Scientist: The binder covers a surface of charged and hydrophobic patches, spread across helices, strands and loops of Escherichia coli enterobactin synthase component D.

The target sequence is: MKTTHTSLPFAGHTLHFVEFDPANFCEQDLLWLPHYAQLQHAGRKRKTEHLAGRIAAVYALREYGYKCVPAIGELRQPVWPAEVYGSISHCGTTALAVVSRQPIGIDIEEIFSVQTARELTDNIITPAEHERLADCGLAFSLALTLAFSAKESAFKASEIQTDAGFLDYQIISWNKQQVIIHRENEMFAVHWQIKEKIVITLCQHD

The starting minibinder, 63 residues long, is: MELDEDDLRDLARIFRELERIARMPPAERRAAANRAYWAFYFAGVPQPLRDYYLKRVGPIINQ

Here is the predicted structure of the unmutated complex.
């Protein structure tokens, strides 16, 4: 499978992007993964996304001197080497990974259509958050996509608590650089950027 | 939209989870719905299908 790696500094971290072409994928490409046998029942699209995500993760790990490929955990999350944390996300034919000495979450999403944003509003944000986002100066589809992505990044940067959902992560403030999320007794600073039709969010939890 | 074999497996799983959650006691549904969402997310279910799940599960947990 053909891939193109680039990197980008963001919020004090290096983001590692892998653009991939699913049309050039063949099953033998999976042999790059030590855990390839665990993917045998996945379709072509799922296999290419997983492979690209793990390639991005390896680029990110090399910055910390590691030479491993993250395994698949019991919750299907990536398993990182001791003393580092990481996060993987993908959207379309782009995979994204980051590695850090602190817990970290990364997320990349396509901006909602107007119709999808209308349909999902109450599942992603509370009425109080809706009013707060109405004052942010962003088109609502973009603002809701930002909320959606930021909450996913915060979830991934926290200790995994799968009982928590979008409405448990409350956006309490925002500015041009970050969104502040509150959940129980924790606060999350989520950095964000927008590139064309894509939102990227990053949350480092101390 | 065009559905590939991964999409059909994902949709079948989504329908099974929606049915399972709807038969649970109301007080347990929200946590179960959240666990199902994150299971889909980590399994690599694409954004359009995760969005579809959120749309369908909303009425079940907001009763």
């Amino acid at each position: 499978m053909k891939t193109t790696h680039t990197s980008l500094p963001f919020a004090g971290h290096t983001l590692h992007f892998v653009e991939f072409d699913p049309a050039n994928f063949c099953e033998q490409d999976l042999l790059w993964l030590p855990h390839y046998a665990q993917l045998q029942h996945a379709g072509r699209k799922r296999k290419t996304e997983h492979l690209a995500g793990r390639i991005a993760a390896v680029y990110a790990l090399r910055e910390y001197g590691y030479k491993c490929v993250p395994a698949i955990g019991e919750l299907r999350q990536p398993v990182w080497p001791a003393e580092v944390y990481g996060s993987i996300s993908h959207c379309g034919t782009t995979a994204l990974a980051v590695v850090s000495r602190q817990p970290i979450g990364i997320d990349i999403e396509e901006i909602f259509s107007v119709q999808t944003a209308r349909e999902l509003t109450d599942n992603i944000i509370t009425p109080a958050e809706h009013e707060r986002l109405a004052d942010c100066g962003l088109a609502f589809s973009l603002a809701l996509t930002l909320a959606f992505s930021a909450k996913e990044s915060a979830f991934k940067a926290s200790e995994i608590q799968t009982d928590a959902g979008f409405l448990d992560y409350q956006i309490i403030s925002w500015n041009k650089q970050q969104v502040i999320i509150h959940r129980e007794n924790e606060m999350f600073a989520v950095h964000w950027q927008i590139k064309e039709k894509i939102v990227i969010t990053l949350c480092q939890h101390d | 939209m065009e559905l590939d074999e991964d999409d059909l497996r994902d949709l079948a799983r989504i329908f099974r989870e929606l049915e399972r959650i709807a038969r649970m006691p109301p007080a347990e549904r929200r946590a179960a719905a959240n666990r199902a969402y994150w299971a889909f997310y980590f399994a690599g279910v694409p954004q359009p299908l995760r969005d579809y799940y959120l749309k369908r599960v909303g009425p079940i947990i907001n009763q």

Colleague: Every structure and outcome here is a computed prediction, and none comes from an experiment. Each step is compared with the baseline, the best design so far.

Scientist: What happens on changing the binder's arginine 13 to glutamate and alanine 39 to glutamate? Neither has a lasting target contact.

Colleague: The predicted effect is positive, and both swaps enter the baseline. Neither glutamate engages the target, so the contacts don't explain the gain.

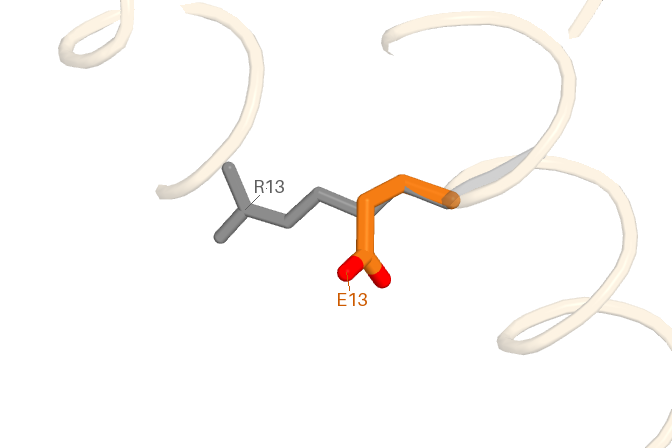
Arginine 13 to glutamate, with the old side chain gray and the new orange; target residues, blue in close-ups, are too distant to appear. Here and below, any dashes link polar atoms that lie close in one sampled model; the discussion ignores those that don't recur across predictions.

Scientist: And aspartate 6 to glutamate with aspartate 10 to glutamine? Asp6 hydrogen-bonds to the target backbone at Gly43 and Arg46, and Asp10 forms a salt bridge with that arginine.

Colleague: The predicted effect is negative, so the baseline stays. Glu6 pairs with target Arg46 but loses the bond to its backbone, and Gln10 disengages. The new salt bridge may not make up for those losses.

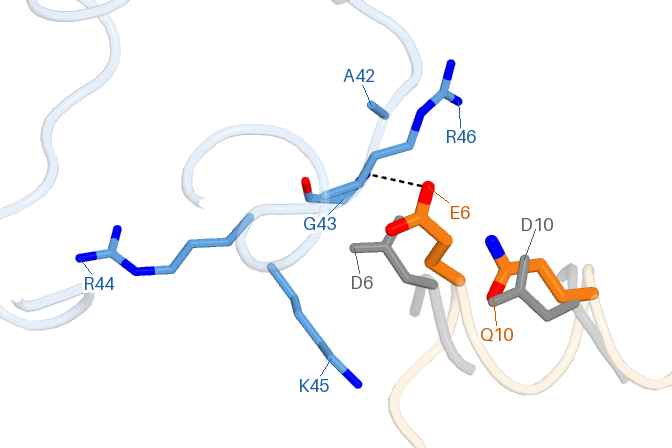
Aspartate 6 to glutamate and aspartate 10 to glutamine, beside target Gly43 and Arg46.

Scientist: What about methionine 1 to phenylalanine, tryptophan 38 to isoleucine and aspartate 51 to leucine? Met1 has no regular partner. Trp38 rests against target Glu152, Phe155 and Thr162 and bonds to Ala164's backbone, while Asp51 meets target Phe112, Thr116 and Leu120.

Colleague: A slightly positive predicted effect carries all three forward. Phe1 stays free, Ile38 keeps only target Phe155 and Thr162, and Leu51 nestles among target Phe112, Leu120 and Phe148. Leucine probably suits that oily patch better than a charge does, perhaps offsetting losses at position 38.

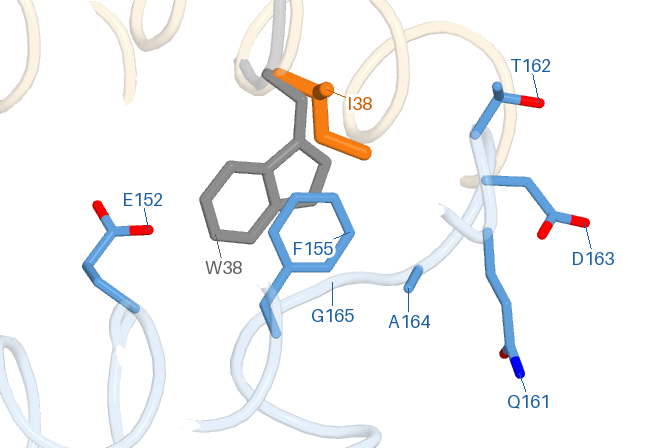
Tryptophan 38 to isoleucine, near target Glu152, Phe155, Thr162 and Ala164.

Scientist: Next come aspartate 6 to glutamine, glycine 44 to asparagine and proline 46 to glutamate. Asp6 bonds to the target backbone at Gly43, Lys45 and Arg46; the other two, in a binder loop, only graze the target.

Colleague: The predicted effect is neutral, and none is kept. Gln6 retains only the Gly43 bond, while Asn44 bonds to target His90. Glu46 pairs with target Lys45 but approaches the like charge of target Glu49, so gains and costs may cancel.

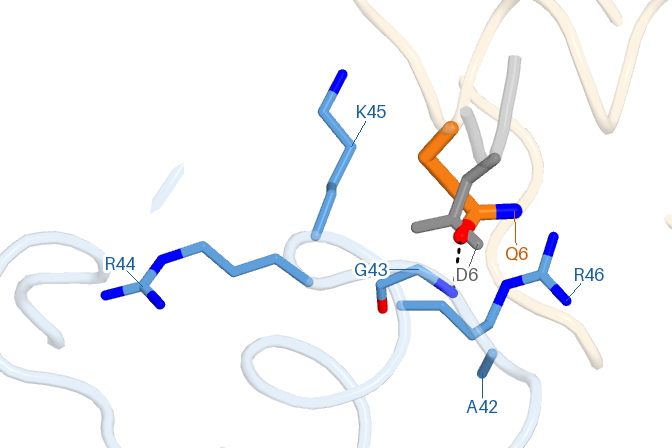
Aspartate 6 to glutamine, beside target Gly43, Lys45 and Arg46.

Scientist: In the binder's second helix, what of arginine 35 to serine, tyrosine 37 to methionine and tyrosine 41 to asparagine? Arg35 hydrogen-bonds to target Thr162, Tyr37 to target Glu152, and Tyr41 to target Asp107 and Lys156.

Colleague: Together they have a negative predicted effect and are dropped. Ser35 scarcely reaches the target, Met37 leans on target Phe148 and Phe166, and Asn41 bonds to target Glu152. Losing the tyrosines' long polar reach is one plausible cause.

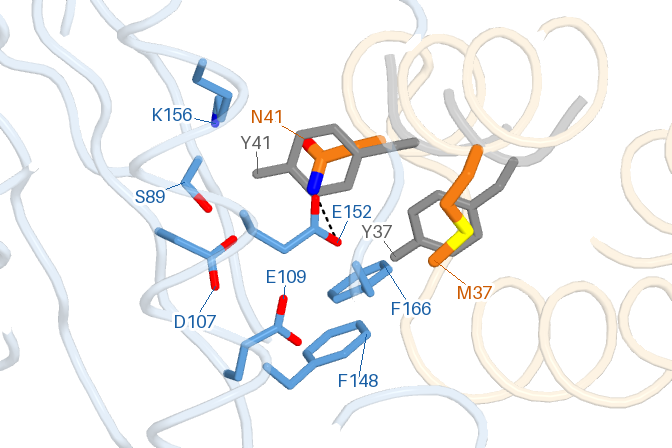
Tyrosine 41 to asparagine and tyrosine 37 to methionine, with target Asp107, Glu152, Lys156 and Phe166.

Scientist: How about aspartate 6 to tyrosine, arginine 9 to leucine and tyrosine 37 to leucine? The originals bond, respectively, to the target's backbone around Gly43, its His41 backbone and its Glu152.

Colleague: Here the predicted effect is negative, leaving the baseline intact. Tyr6 lies along target Gly43 to Lys45, Leu9 against target Gly43, and Leu37 against target Phe166. All three lose their hydrogen bonds, which packing alone seems unable to replace.

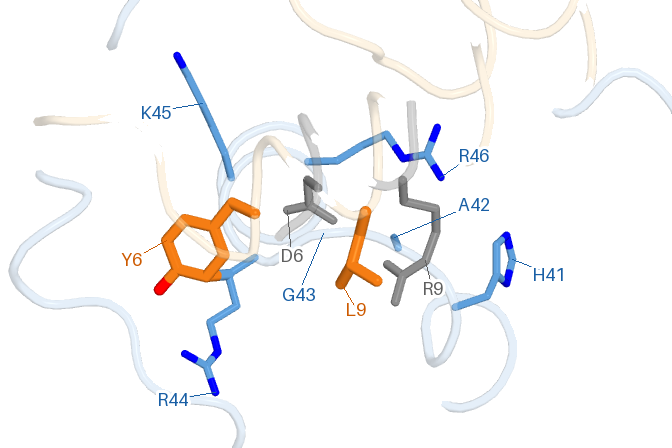
Aspartate 6 to tyrosine and arginine 9 to leucine, along target His41 to Arg46.

Scientist: Then tyrosine 37 to leucine, tyrosine 41 to lysine and glutamine 47 to tyrosine? The tyrosines engage target Asp107, Glu152, Lys156 and Phe166. Gln47 bonds to target Glu109 and Glu110's backbone.

Colleague: The predicted effect is strongly negative, and the swaps are discarded. The binder shifts position: Leu37 disengages, Lys41 pairs with target Glu152, and Tyr47 meets target Leu120, Ile124, Phe148 and Phe166. The lost polar network probably helps set the binder's orientation.

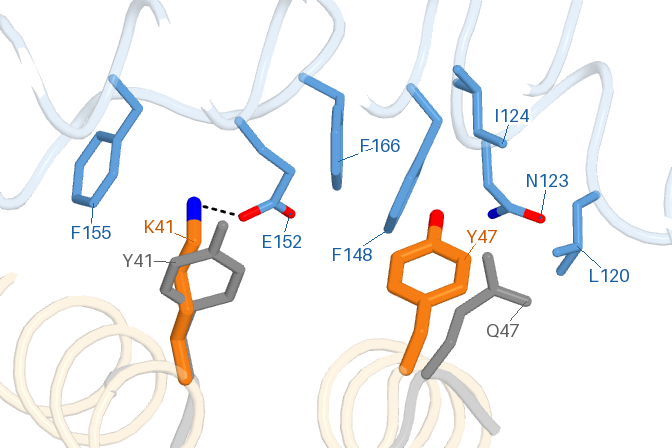
Glutamine 47 to tyrosine and tyrosine 41 to lysine, with the old binder overlaid on the new pose, near target Leu120, Phe148 and Glu152.

Scientist: What follows from arginine 9 to glutamine and arginine 30 to glutamate? Arg9 bonds to target His41's backbone, and Arg30 has no consistent partner.

Colleague: The prediction is essentially unchanged, so the baseline holds. Glu30 stays unengaged and Gln9 makes the same backbone bond, suggesting that this contact needs no positive charge.

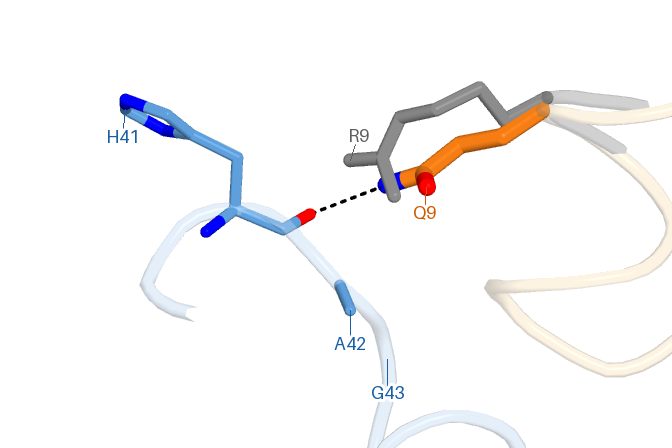
Arginine 9 to glutamine, beside target His41, Ala42 and Gly43.

Scientist: Consider tyrosine 37 to arginine, tyrosine 41 to arginine and arginine 50 to glycine. The tyrosines bond to target Asp107, Glu152 and Lys156, and Arg50 forms salt bridges with target Glu109 and Glu152.

Colleague: This step has a large negative predicted effect and isn't kept. Both new arginines pair with target Glu152, and Arg41 also reaches target Asp107, but it sits near the target's positive Lys156. Gly50 loses the salt bridges and may loosen its helix. Any of these costs could contribute.

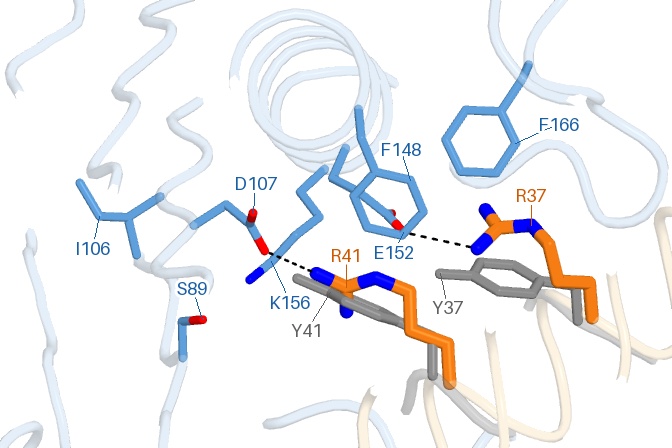
Tyrosine 41 to arginine and tyrosine 37 to arginine, among target Asp107, Glu152, Lys156 and Phe166.

Scientist: And leucine 3 to methionine with methionine 24 to leucine? Both sit in binder loops without persistent target contacts.

Colleague: Neutral is the prediction, and neither is retained. The replacements also stay off the target, likely making these mild swaps unimportant to the interface.

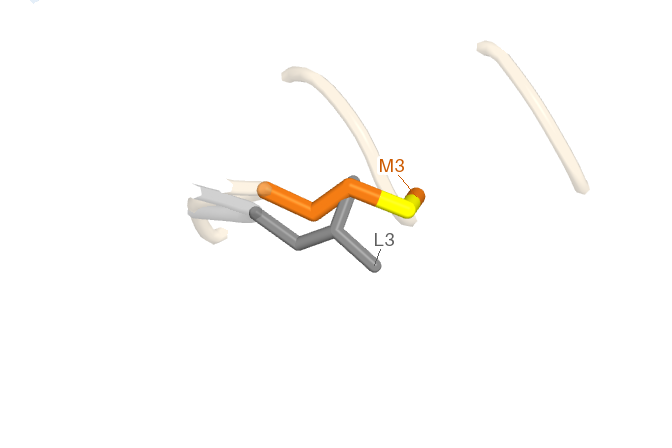
Leucine 3 to methionine, with no target residue close enough to draw.

Scientist: What about leucine 8 to tyrosine and phenylalanine 15 to glutamate, in the binder's first helix? Neither holds on to the target.

Colleague: Their predicted effect is negligible, and the baseline stands. The chemistry changes considerably, but neither new side chain finds a target partner, which may be why.

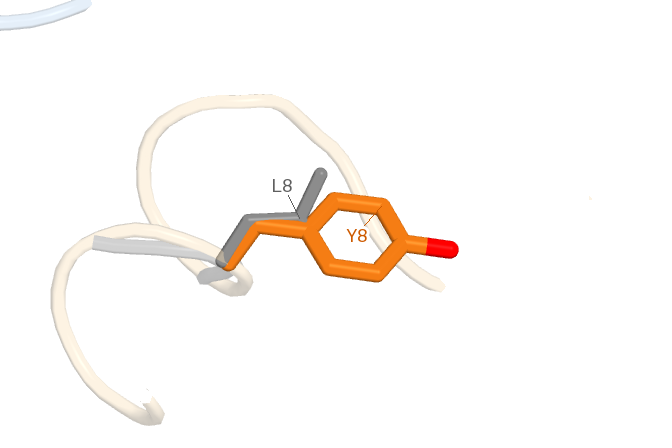
Leucine 8 to tyrosine, with no target residue in drawing range.

Scientist: Now arginine 9 to glutamine comes with asparagine 62 to alanine. Arg9 has its bond to target His41, while Asn62 is off the interface.

Colleague: The predicted effect is neutral, so both are left behind. Ala62 remains free, and Gln9 again preserves the backbone bond, apparently an adequate substitute for arginine.

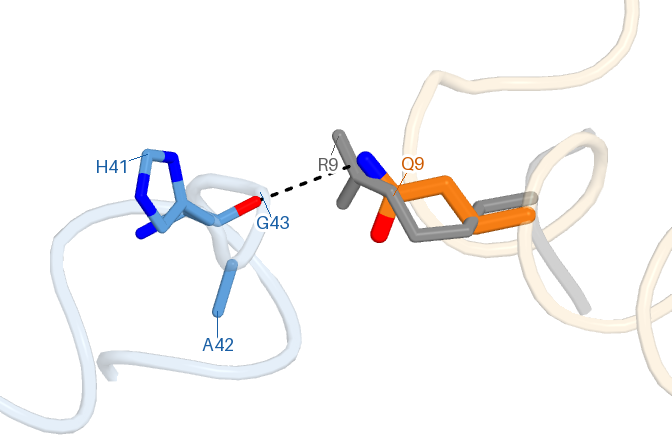
Arginine 9 to glutamine, facing target His41 to Gly43.

Scientist: How do glutamate 19 to alanine and alanine 27 to glutamate fare? These binder helix positions lack stable target contacts.

Colleague: No appreciable effect is predicted, and the baseline remains. Neither replacement engages the target, so the relocated charge probably matters little to it.

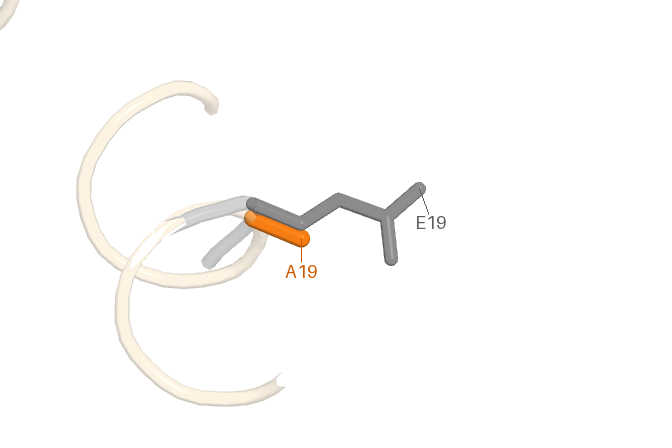
Glutamate 19 to alanine, with no target residue near enough to show.

Scientist: What of arginine 23 to alanine and isoleucine 38 to tryptophan? Arg23 has no regular target partner, and Ile38 touches target Phe155 and Thr162.

Colleague: The predicted effect is positive, and both join the baseline. Ala23 stays free, while Trp38 regains its packing against target Glu152 and its bond to target Ala164's backbone. Tryptophan's broad ring and hydrogen-bond donor are the likelier explanation, though the swap isn't tested alone.

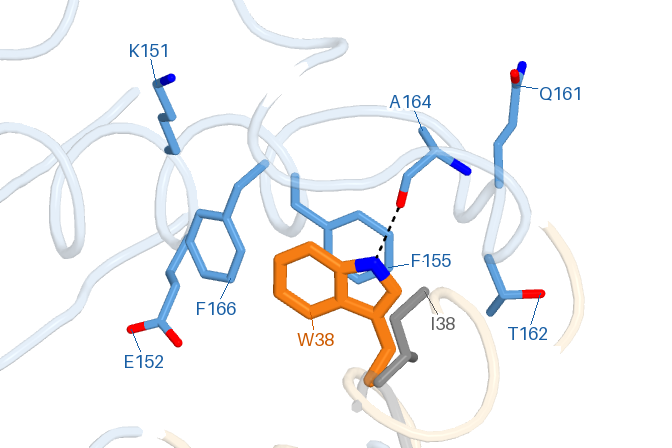
Isoleucine 38 to tryptophan, near target Glu152, Phe155, Thr162 and Ala164.

Scientist: And leucine 54 to glutamine with lysine 55 to threonine, in the binder's third helix? Leu54 touches target Phe166 and bonds through its backbone to target Asn123. Lys55 pairs with target Glu119.

Colleague: A slightly negative predicted effect leaves the baseline in place. Gln54 keeps both partners, while Thr55 touches target Leu120 and loses the salt bridge. That loss, or a polar group beside the target's phenylalanine, may account for it.

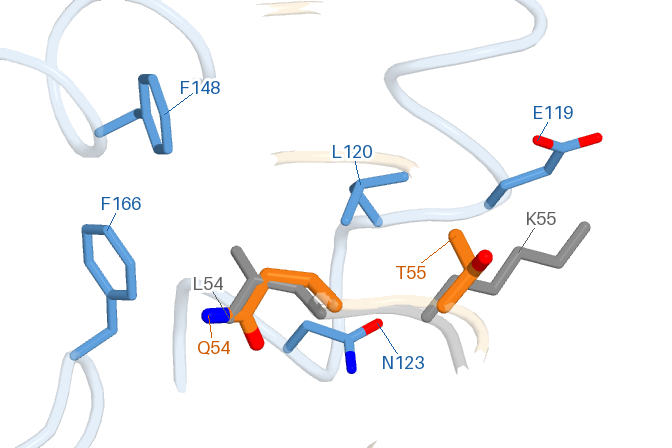
Leucine 54 to glutamine and lysine 55 to threonine, with target Glu119, Leu120, Asn123 and Phe166.

Scientist: Which design comes out best overall?

Colleague: The baseline carrying Phe1, Glu13, Ala23, Glu39 and Leu51, with Trp38 restored. Against the start, the combined predicted effect is strongly positive.

Its sequence is: FELDEDDLRDLAEIFRELERIAAMPPAERRAAANRAYWEFYFAGVPQPLRLYYLKRVGPIINQ

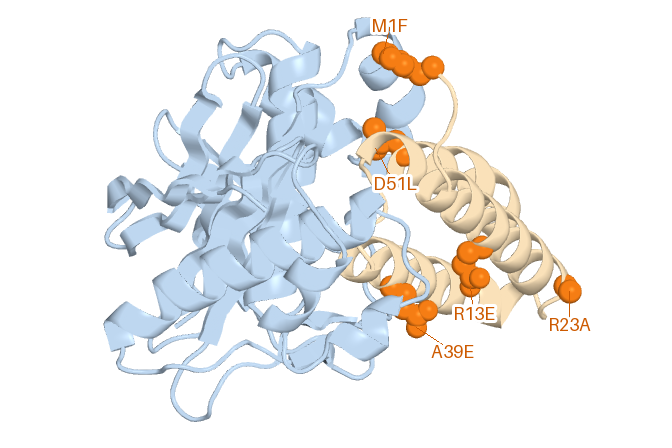
The final complex, with the target pale blue, the binder pale orange and side chains that differ from the start as orange spheres.

Scientist: So what does this target want from a binder?

Colleague: The predictions favor an aromatic second helix. Binder Tyr37 and Tyr41 offer hydrogen bonds to the mixed charges of target Asp107, Glu152 and Lys156, while Trp38 and the never-varied Phe42 pack around target Phe155.

In the third helix, they favor polar Gln47 and positive Arg50 facing target Glu109, hydrophobic Leu51 and Leu54 against the target's phenylalanines, and Lys55 opposite target Glu119. In the first, they favor short acidic side chains at 6 and 10 near target Arg46, and a hydrogen-bond donor at 9, either arginine or glutamine.

Because the swaps come in groups, these individual roles are inferences. Still, the predictions argue against trading the first helix's hydrogen bonds for plain packing, and against disturbing the central polar network: every step that replaces Tyr37 or Tyr41 has a negative predicted effect, even when new salt bridges form.